Researcher: The target is bacterial 3-dehydroquinate dehydratase: MAPADPTDAARSRAAGTQRRARVMVVHGPNLDLLGEREPGIYGDTSLAELDARLVALGHELGVAVECAQSNAEGTLIDLLHRARRECDAVVINPGGYTHTSVALHDALRALAIPAVEVHLSNLYVREPMRQRSVTAAACRGVIMGLGLDSYLLALRHVVALAAEHAARAPEPAISRGAAPSTTHATTTEPA

The starting design is a 64-residue minibinder: MEPEVRVVDEDEADEIMRKNEKVAVLYVDDDDDDLDDRVDDLRRAAEDAAANGYDDVTTIVVRR

This is the structural model for those sequences.
Amino acid sequence: MAPADPTDAARSRAAGTQRRARVMVVHGPNLDLLGEREPGIYGDTSLAELDARLVALGHELGVAVECAQSNAEGTLIDLLHRARRECDAVVINPGGYTHTSVALHDALRALAIPAVEVHLSNLYVREPMRQRSVTAAACRGVIMGLGLDSYLLALRHVVALAAEHAARAPEPAISRGAAPSTTHATTTEPA
Amino acid sequence: MEPEVRVVDEDEADEIMRKNEKVAVLYVDDDDDDLDDRVDDLRRAAEDAAANGYDDVTTIVVRR
């Protein structure tokens, strides 16, 4: 397997304090229905509103947050592969794949950046089949049972982990397809 | 007053997670040289969470 830490391949010197950590928030199956189902449990907040809150919190904490949702296992895996190369941490709610997907577990294990799994409700107070997280074994940790705040708290935690990861590693590898669009900061000086 | 961070094994963790609605869990390997650092990370995260109104979250480090 290629090195799990892409910064080994780049071998960039630390570029000072202007490197902004990047966090991907990945939402699994059925989370696109947030706010429409079970509002007594999860409230009326839509996924778009949750994503906006996450992006806003990221801005407050000095990180770039990207959010993505898919019902398809393969798409979630592709998102994790992209995060491996372009991000410093992941927050993921795998939805029902939490309990079944060895493939997603393996993608998370390959990340080489910290990942925190989240759930809106506590899985362990439910039926026995829901009491196993196959994916959590590949994550740094799990936050659950706080509703939407599970995500917000996870983001606060991974910002610190992402910053520690960035401080211990050279500047991240140049991101494919992530050429900076409008900034003239030092985020892009391709050779 | 400060959230307690307990280090537990998997069986204890299962019981704790069944008994407490709101949990934050950090996983470490049994022989992890960084255990103290990981406990410190979770303790800081728990303190930050409490400062932001999440003072009823059960926080544990689980050895695997």

Where do they meet?

Modeller: The binder's second strand pairs with the target's backbone from Arg140 to Met144. Its second helix faces the target helix bearing Arg156, His157 and Glu164, while its first helix and the following loop meet target Asn122 and Tyr124. Every residue numbered above 64 here is the target's. All structures and binding outcomes are computed rather than measured.

Researcher: What happens with asparagine in place of Asp48, on the second helix?

Modeller: Predicted affinity falls. Aspartate forms a salt bridge with target Arg156, whereas the similarly sized but neutral asparagine hardly engages it. Losing the charge is the likely cost. The starting design remains the incumbent, the best so far and the basis for the next replacement.

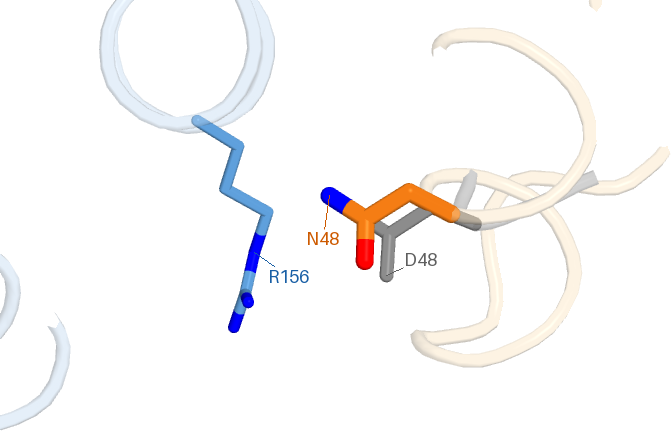
Asparagine (orange) in place of Asp48 (gray), with target Arg156 (blue). Throughout, dashed lines are the polar contacts of just the one model drawn; the description keeps to bonds found in a majority of the models.

Researcher: And lysine in place of Arg64, at the binder's end?

Modeller: That also lowers predicted affinity, so arginine stays. It rests against target Ala137, which lysine only grazes. Both are positive, so arginine's reach or broad tip may be what matters.

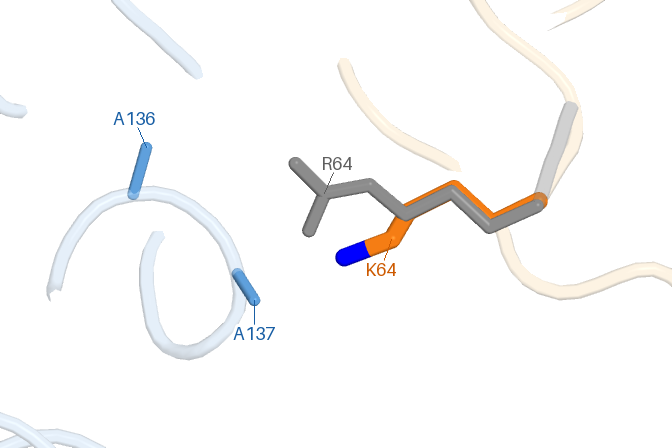
Lysine in place of Arg64, beside target Ala136 and Ala137.

Researcher: What about tryptophan in place of Lys22 and tyrosine in place of Leu26, on the second strand?

Modeller: Predicted affinity falls sharply, and neither is kept. In the incumbent, Lys22 lies against target Leu146 and Leu26 against Arg140. The variant cannot be placed reliably on the target. Bulky rings might crowd the paired strands, but this round cannot separate their effects.

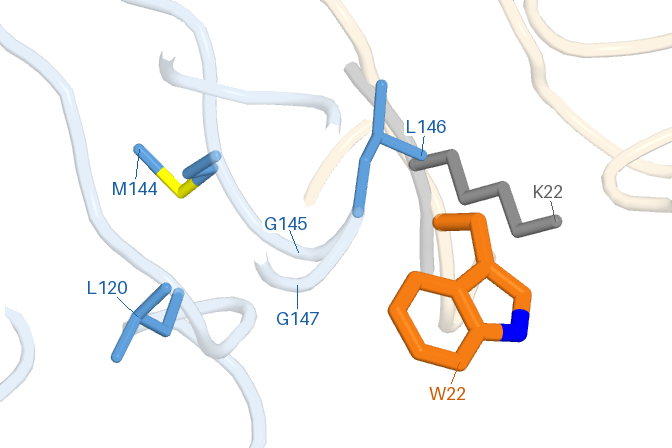
Tryptophan in place of Lys22, near target Met144, Gly145 and Leu146.

Researcher: How about glutamate in place of Asp41 and histidine in place of Tyr54?

Modeller: Predicted affinity rises greatly, and both enter the incumbent. On the second helix, Asp41 sits near the like charge of target Glu164. Glutamate, one carbon longer, forms a salt bridge with Arg140, hydrogen-bonds to His157 and nestles against His157 and Leu161. In the binder's loop, His54 preserves tyrosine's contacts with Leu146 and Asp149, including the hydrogen bond to Asp149. The new contacts point toward glutamate, though neither replacement is tested alone.

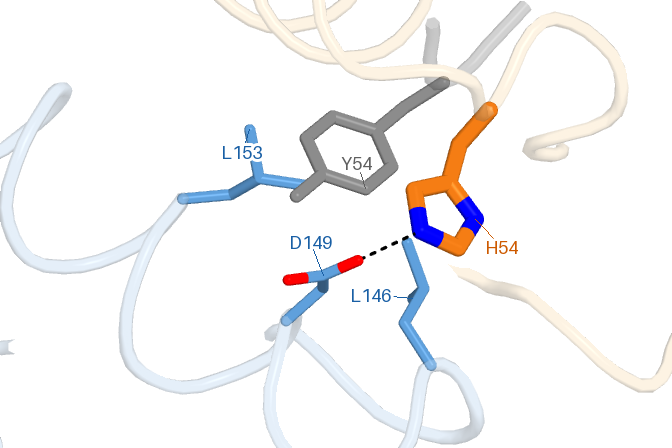
Histidine in place of Tyr54, with target Leu146, Asp149 and Leu153.

Researcher: What comes of glycine in place of Ala24 and aspartate in place of Asn52?

Modeller: A large fall in predicted affinity, so the incumbent stands. Ala24 only brushes target Val142 and Ile143, and Asn52 now scarcely meets the target helix. The variant has no dependable bound arrangement, which those faint contacts do not explain. Flexible glycine could loosen the strand, or aspartate could repel target Asp149.

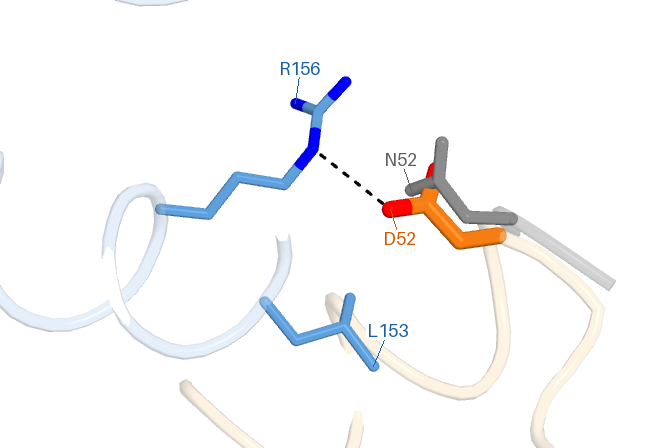
Aspartate in place of Asn52, near target Leu153 and Arg156.

Researcher: And lysine in place of Arg18, with glutamine in place of Asn20?

Modeller: Predicted affinity is about level, and neither is adopted. Lysine settles against target Gln131, which arginine only skims in the incumbent, to no evident benefit. Position 20 keeps its hydrogen bond to Asn122 through the backbone, which either residue can supply.

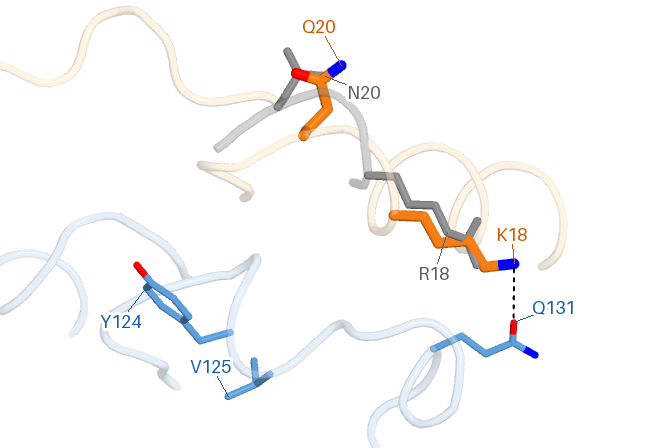
Lysine in place of Arg18 and glutamine in place of Asn20, with target Tyr124, Val125 and Gln131.

Researcher: What does proline in place of Val25 do, alongside methionine in place of Leu26?

Modeller: Predicted affinity falls steeply, and both are dropped. Val25 shares a backbone hydrogen bond with target Val142, and Leu26 leans on Arg140; the variant's placement is uncertain. Proline lacks the amide hydrogen used in strand pairing, making it the natural suspect, although methionine may contribute.

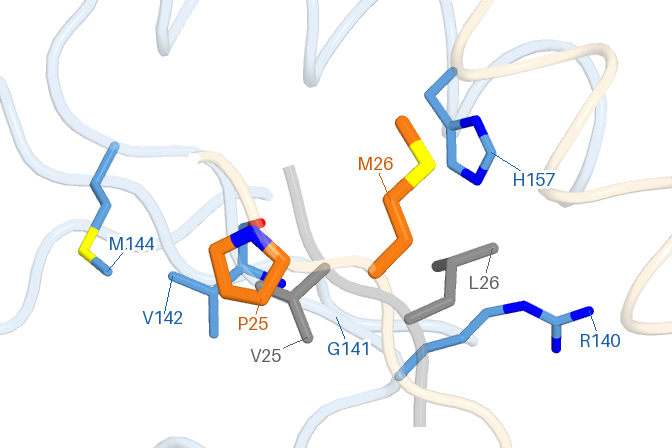
Proline in place of Val25 and methionine in place of Leu26, overlaid on the incumbent's pose beside target Arg140, Gly141 and Val142.

Researcher: How do phenylalanine in place of Tyr27 and leucine in place of Glu41 fare?

Modeller: Predicted affinity falls, so the incumbent holds. Phenylalanine keeps the backbone bond to target Arg140 but trades packing against Ala136 for Arg140. Leucine touches His157, Ala160 and Leu161, yet cannot form glutamate's salt bridge or hydrogen bond. Binder Leu26 also loses Arg140, while Lys22, Ala24 and Arg38 gain contacts. The added packing apparently fails to cover the losses.

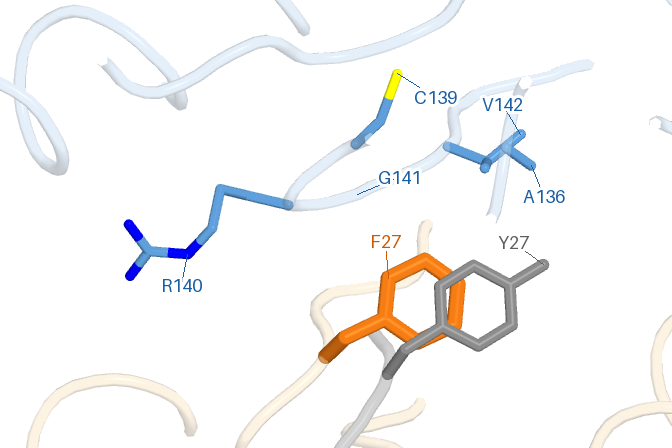
Phenylalanine in place of Tyr27, with target Ala136, Arg140 and Val142.

Researcher: And phenylalanine in place of Lys22?

Modeller: There is a steep fall in predicted affinity, and lysine stays. Its contact with target Leu146 gives way to a complex with no trustworthy arrangement. This replacement stands alone and echoes the tryptophan round, suggesting that the spot suits a slender, flexible chain better than a ring.

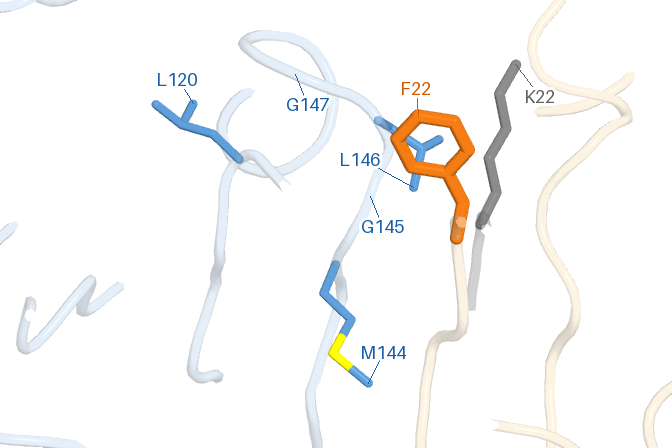
Phenylalanine in place of Lys22, overlaid on the incumbent's pose near target Met144, Gly145 and Leu146.

Researcher: What about phenylalanine in place of Asp48 and valine in place of His54?

Modeller: Predicted affinity falls a long way, and both are discarded. Phenylalanine lies against target Arg156, which Asp48 by now hardly reaches. Valine retains packing with Leu146 and Asp149 but loses the hydrogen bond to Asp149, and binder Glu41 loses its bond to His157. Those polar losses plausibly outweigh the new packing, including that of binder Arg38 against Arg140.

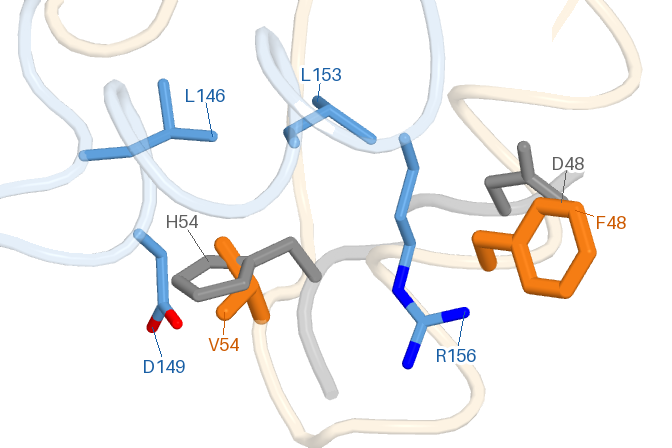
Phenylalanine in place of Asp48 and valine in place of His54, with target Leu146, Asp149 and Arg156.

Researcher: And aspartate in place of Met17, with lysine in place of Glu41?

Modeller: The pair lowers predicted affinity sharply and is set aside. Met17 rests on target Tyr124 and Met144, a largely nonpolar patch, while Glu41 pairs with Arg140. No reliable complex emerges for the variant. Burying aspartate or bringing lysine near a positive arginine could each be costly.

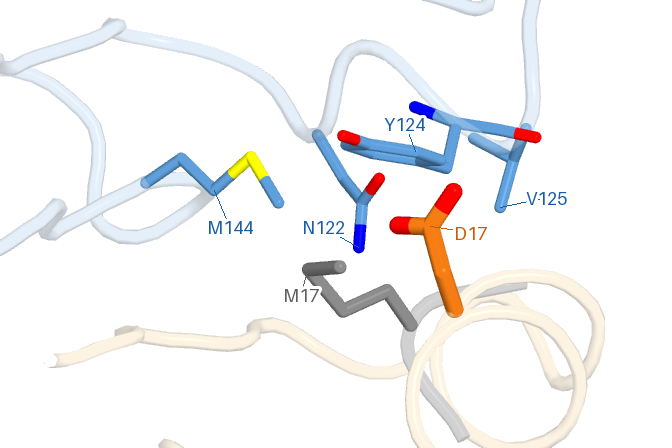
Aspartate in place of Met17, overlaid on the incumbent's pose near target Asn122, Tyr124 and Met144.

Researcher: What happens with leucine in place of Ala45, on the second helix?

Modeller: Predicted affinity rises, and Leu45 joins the incumbent. Alanine scarcely reaches target His157, whereas leucine fits against both His157 and Ile143, probably filling spare room between the target's helix and strand. Nearby, binder Arg44 gains a salt bridge with Glu164, and binder Arg38 settles against Arg140.

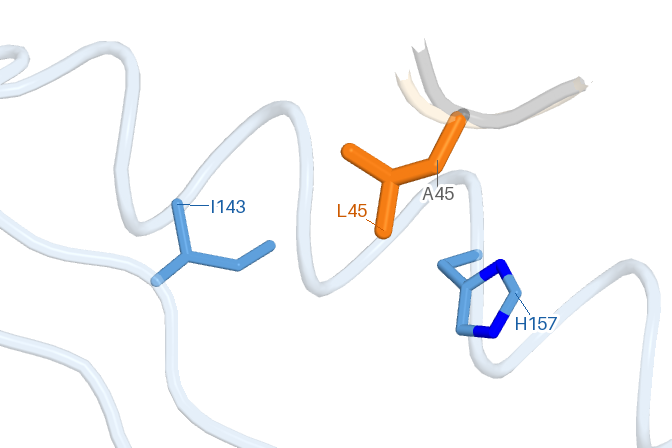
Leucine in place of Ala45, with target Ile143 and His157.

Researcher: How about phenylalanine in place of Glu21, in the loop before the second strand?

Modeller: Predicted affinity holds roughly steady, so glutamate remains. The backbone hydrogen bond to target Asn122 survives, and the ring adds contact with Val125 that seems to bring little net gain.

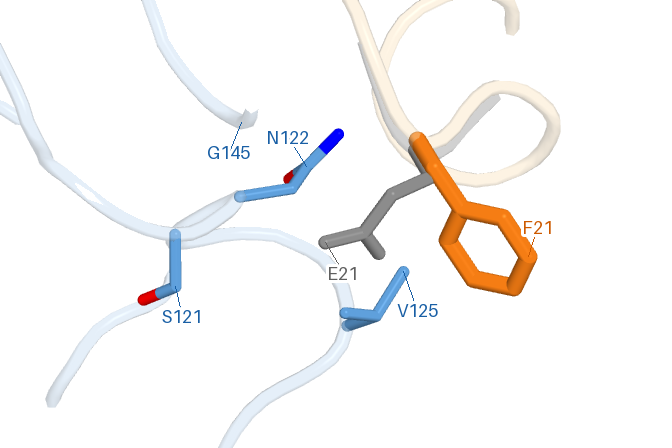
Phenylalanine in place of Glu21, near target Asn122 and Val125.

Researcher: And aspartate in place of Glu21, with glutamate in place of Arg38?

Modeller: Predicted affinity falls, and neither is carried forward. Position 21 loses its backbone bond to target Asn122. Glutamate removes a like-charge pairing with Arg140 but also gives up arginine's packing there. Either loss could matter, despite binder Arg64 regaining contact with Ala137.

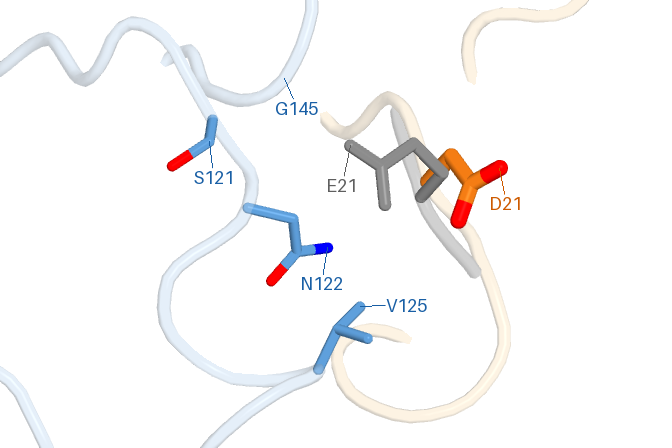
Aspartate in place of Glu21, near target Ser121, Asn122 and Val125.

Researcher: What comes of glutamine in place of Met17 and alanine in place of Val25?

Modeller: Little change in predicted affinity, leaving the incumbent as it is. Glutamine keeps the backbone bond to target Asn122 and contact with Tyr124, but loses Met144. Alanine preserves the backbone pairing with Val142, which, given the proline round, may matter more than side-chain size.

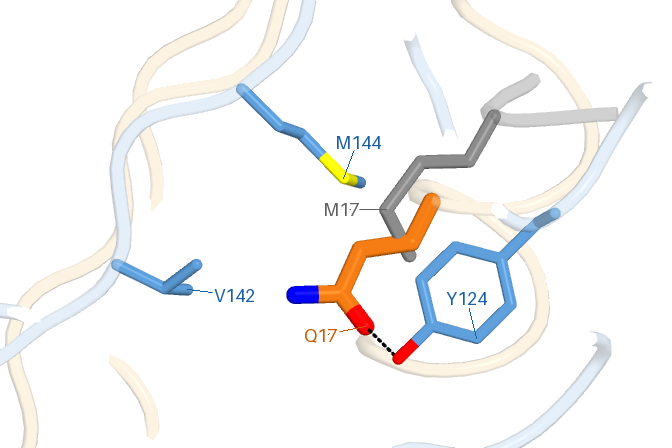
Glutamine in place of Met17, with target Tyr124, Val142 and Met144.

Researcher: And lysine in place of Arg44?

Modeller: Predicted affinity is essentially unchanged, and arginine is retained. The salt bridge with target Glu164 disappears, as does binder Glu41's contact with Leu161, so neither appears essential.

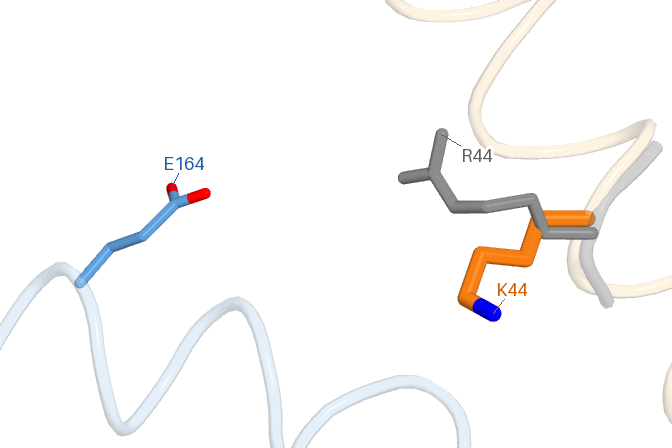
Lysine in place of Arg44, with target Glu164.

Researcher: What about phenylalanine in place of Met17 and tryptophan in place of Asn20?

Modeller: Predicted affinity stays much the same, so neither is taken up. Both keep their backbone bonds to target Asn122, and phenylalanine covers Tyr124 and Met144 as methionine does. Binder Glu21 exchanges its own backbone bond for one to Asn122's backbone and gains packing against Asn122 and Gly145, apparently an even trade.

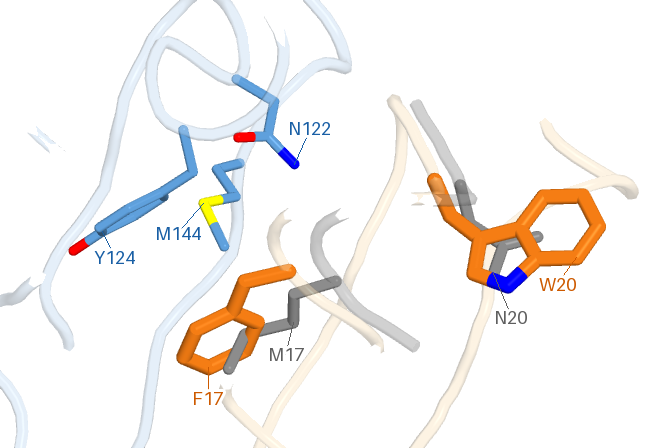
Phenylalanine in place of Met17 and tryptophan in place of Asn20, with target Asn122, Tyr124 and Met144.

Researcher: Which design is best overall?

Modeller: The one carrying Glu41, Leu45 and His54, with predicted affinity far above the start and a confidently modelled interface: MEPEVRVVDEDEADEIMRKNEKVAVLYVDDDDDDLDDRVDELRRLAEDAAANGHDDVTTIVVRR

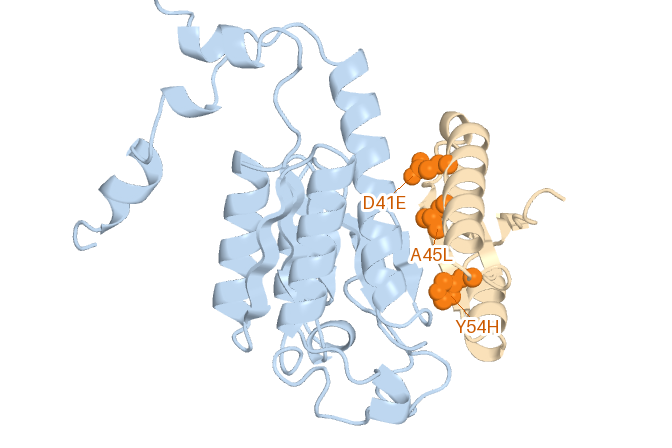
The final complex, with the target pale blue, the binder pale orange and side chains that differ from the start as orange spheres.

Researcher: What does this target want from a binder?

Modeller: The predictions favor a strand whose backbone at positions 23, 25 and 27 pairs with target Met144, Val142 and Arg140, preceded by backbone bonds to Asn122. On the helix, they favor glutamate at 41, reaching Arg140 and His157, and a larger nonpolar residue, leucine, at 45 against Ile143 and His157. Position 54 seems to need a side chain that hydrogen-bonds to Asp149. Lysine suits 22, and in the starting design aspartate beats asparagine at 48 and arginine beats lysine at 64.

Binder positions 17, 18, 20, 21 and 44 tolerate some replacements without predicted gain. The clearest thing to avoid is an aromatic ring at 22. Paired replacements also argue, less directly, against proline or glycine in the pairing strand, leucine or lysine at 41, and valine at 54.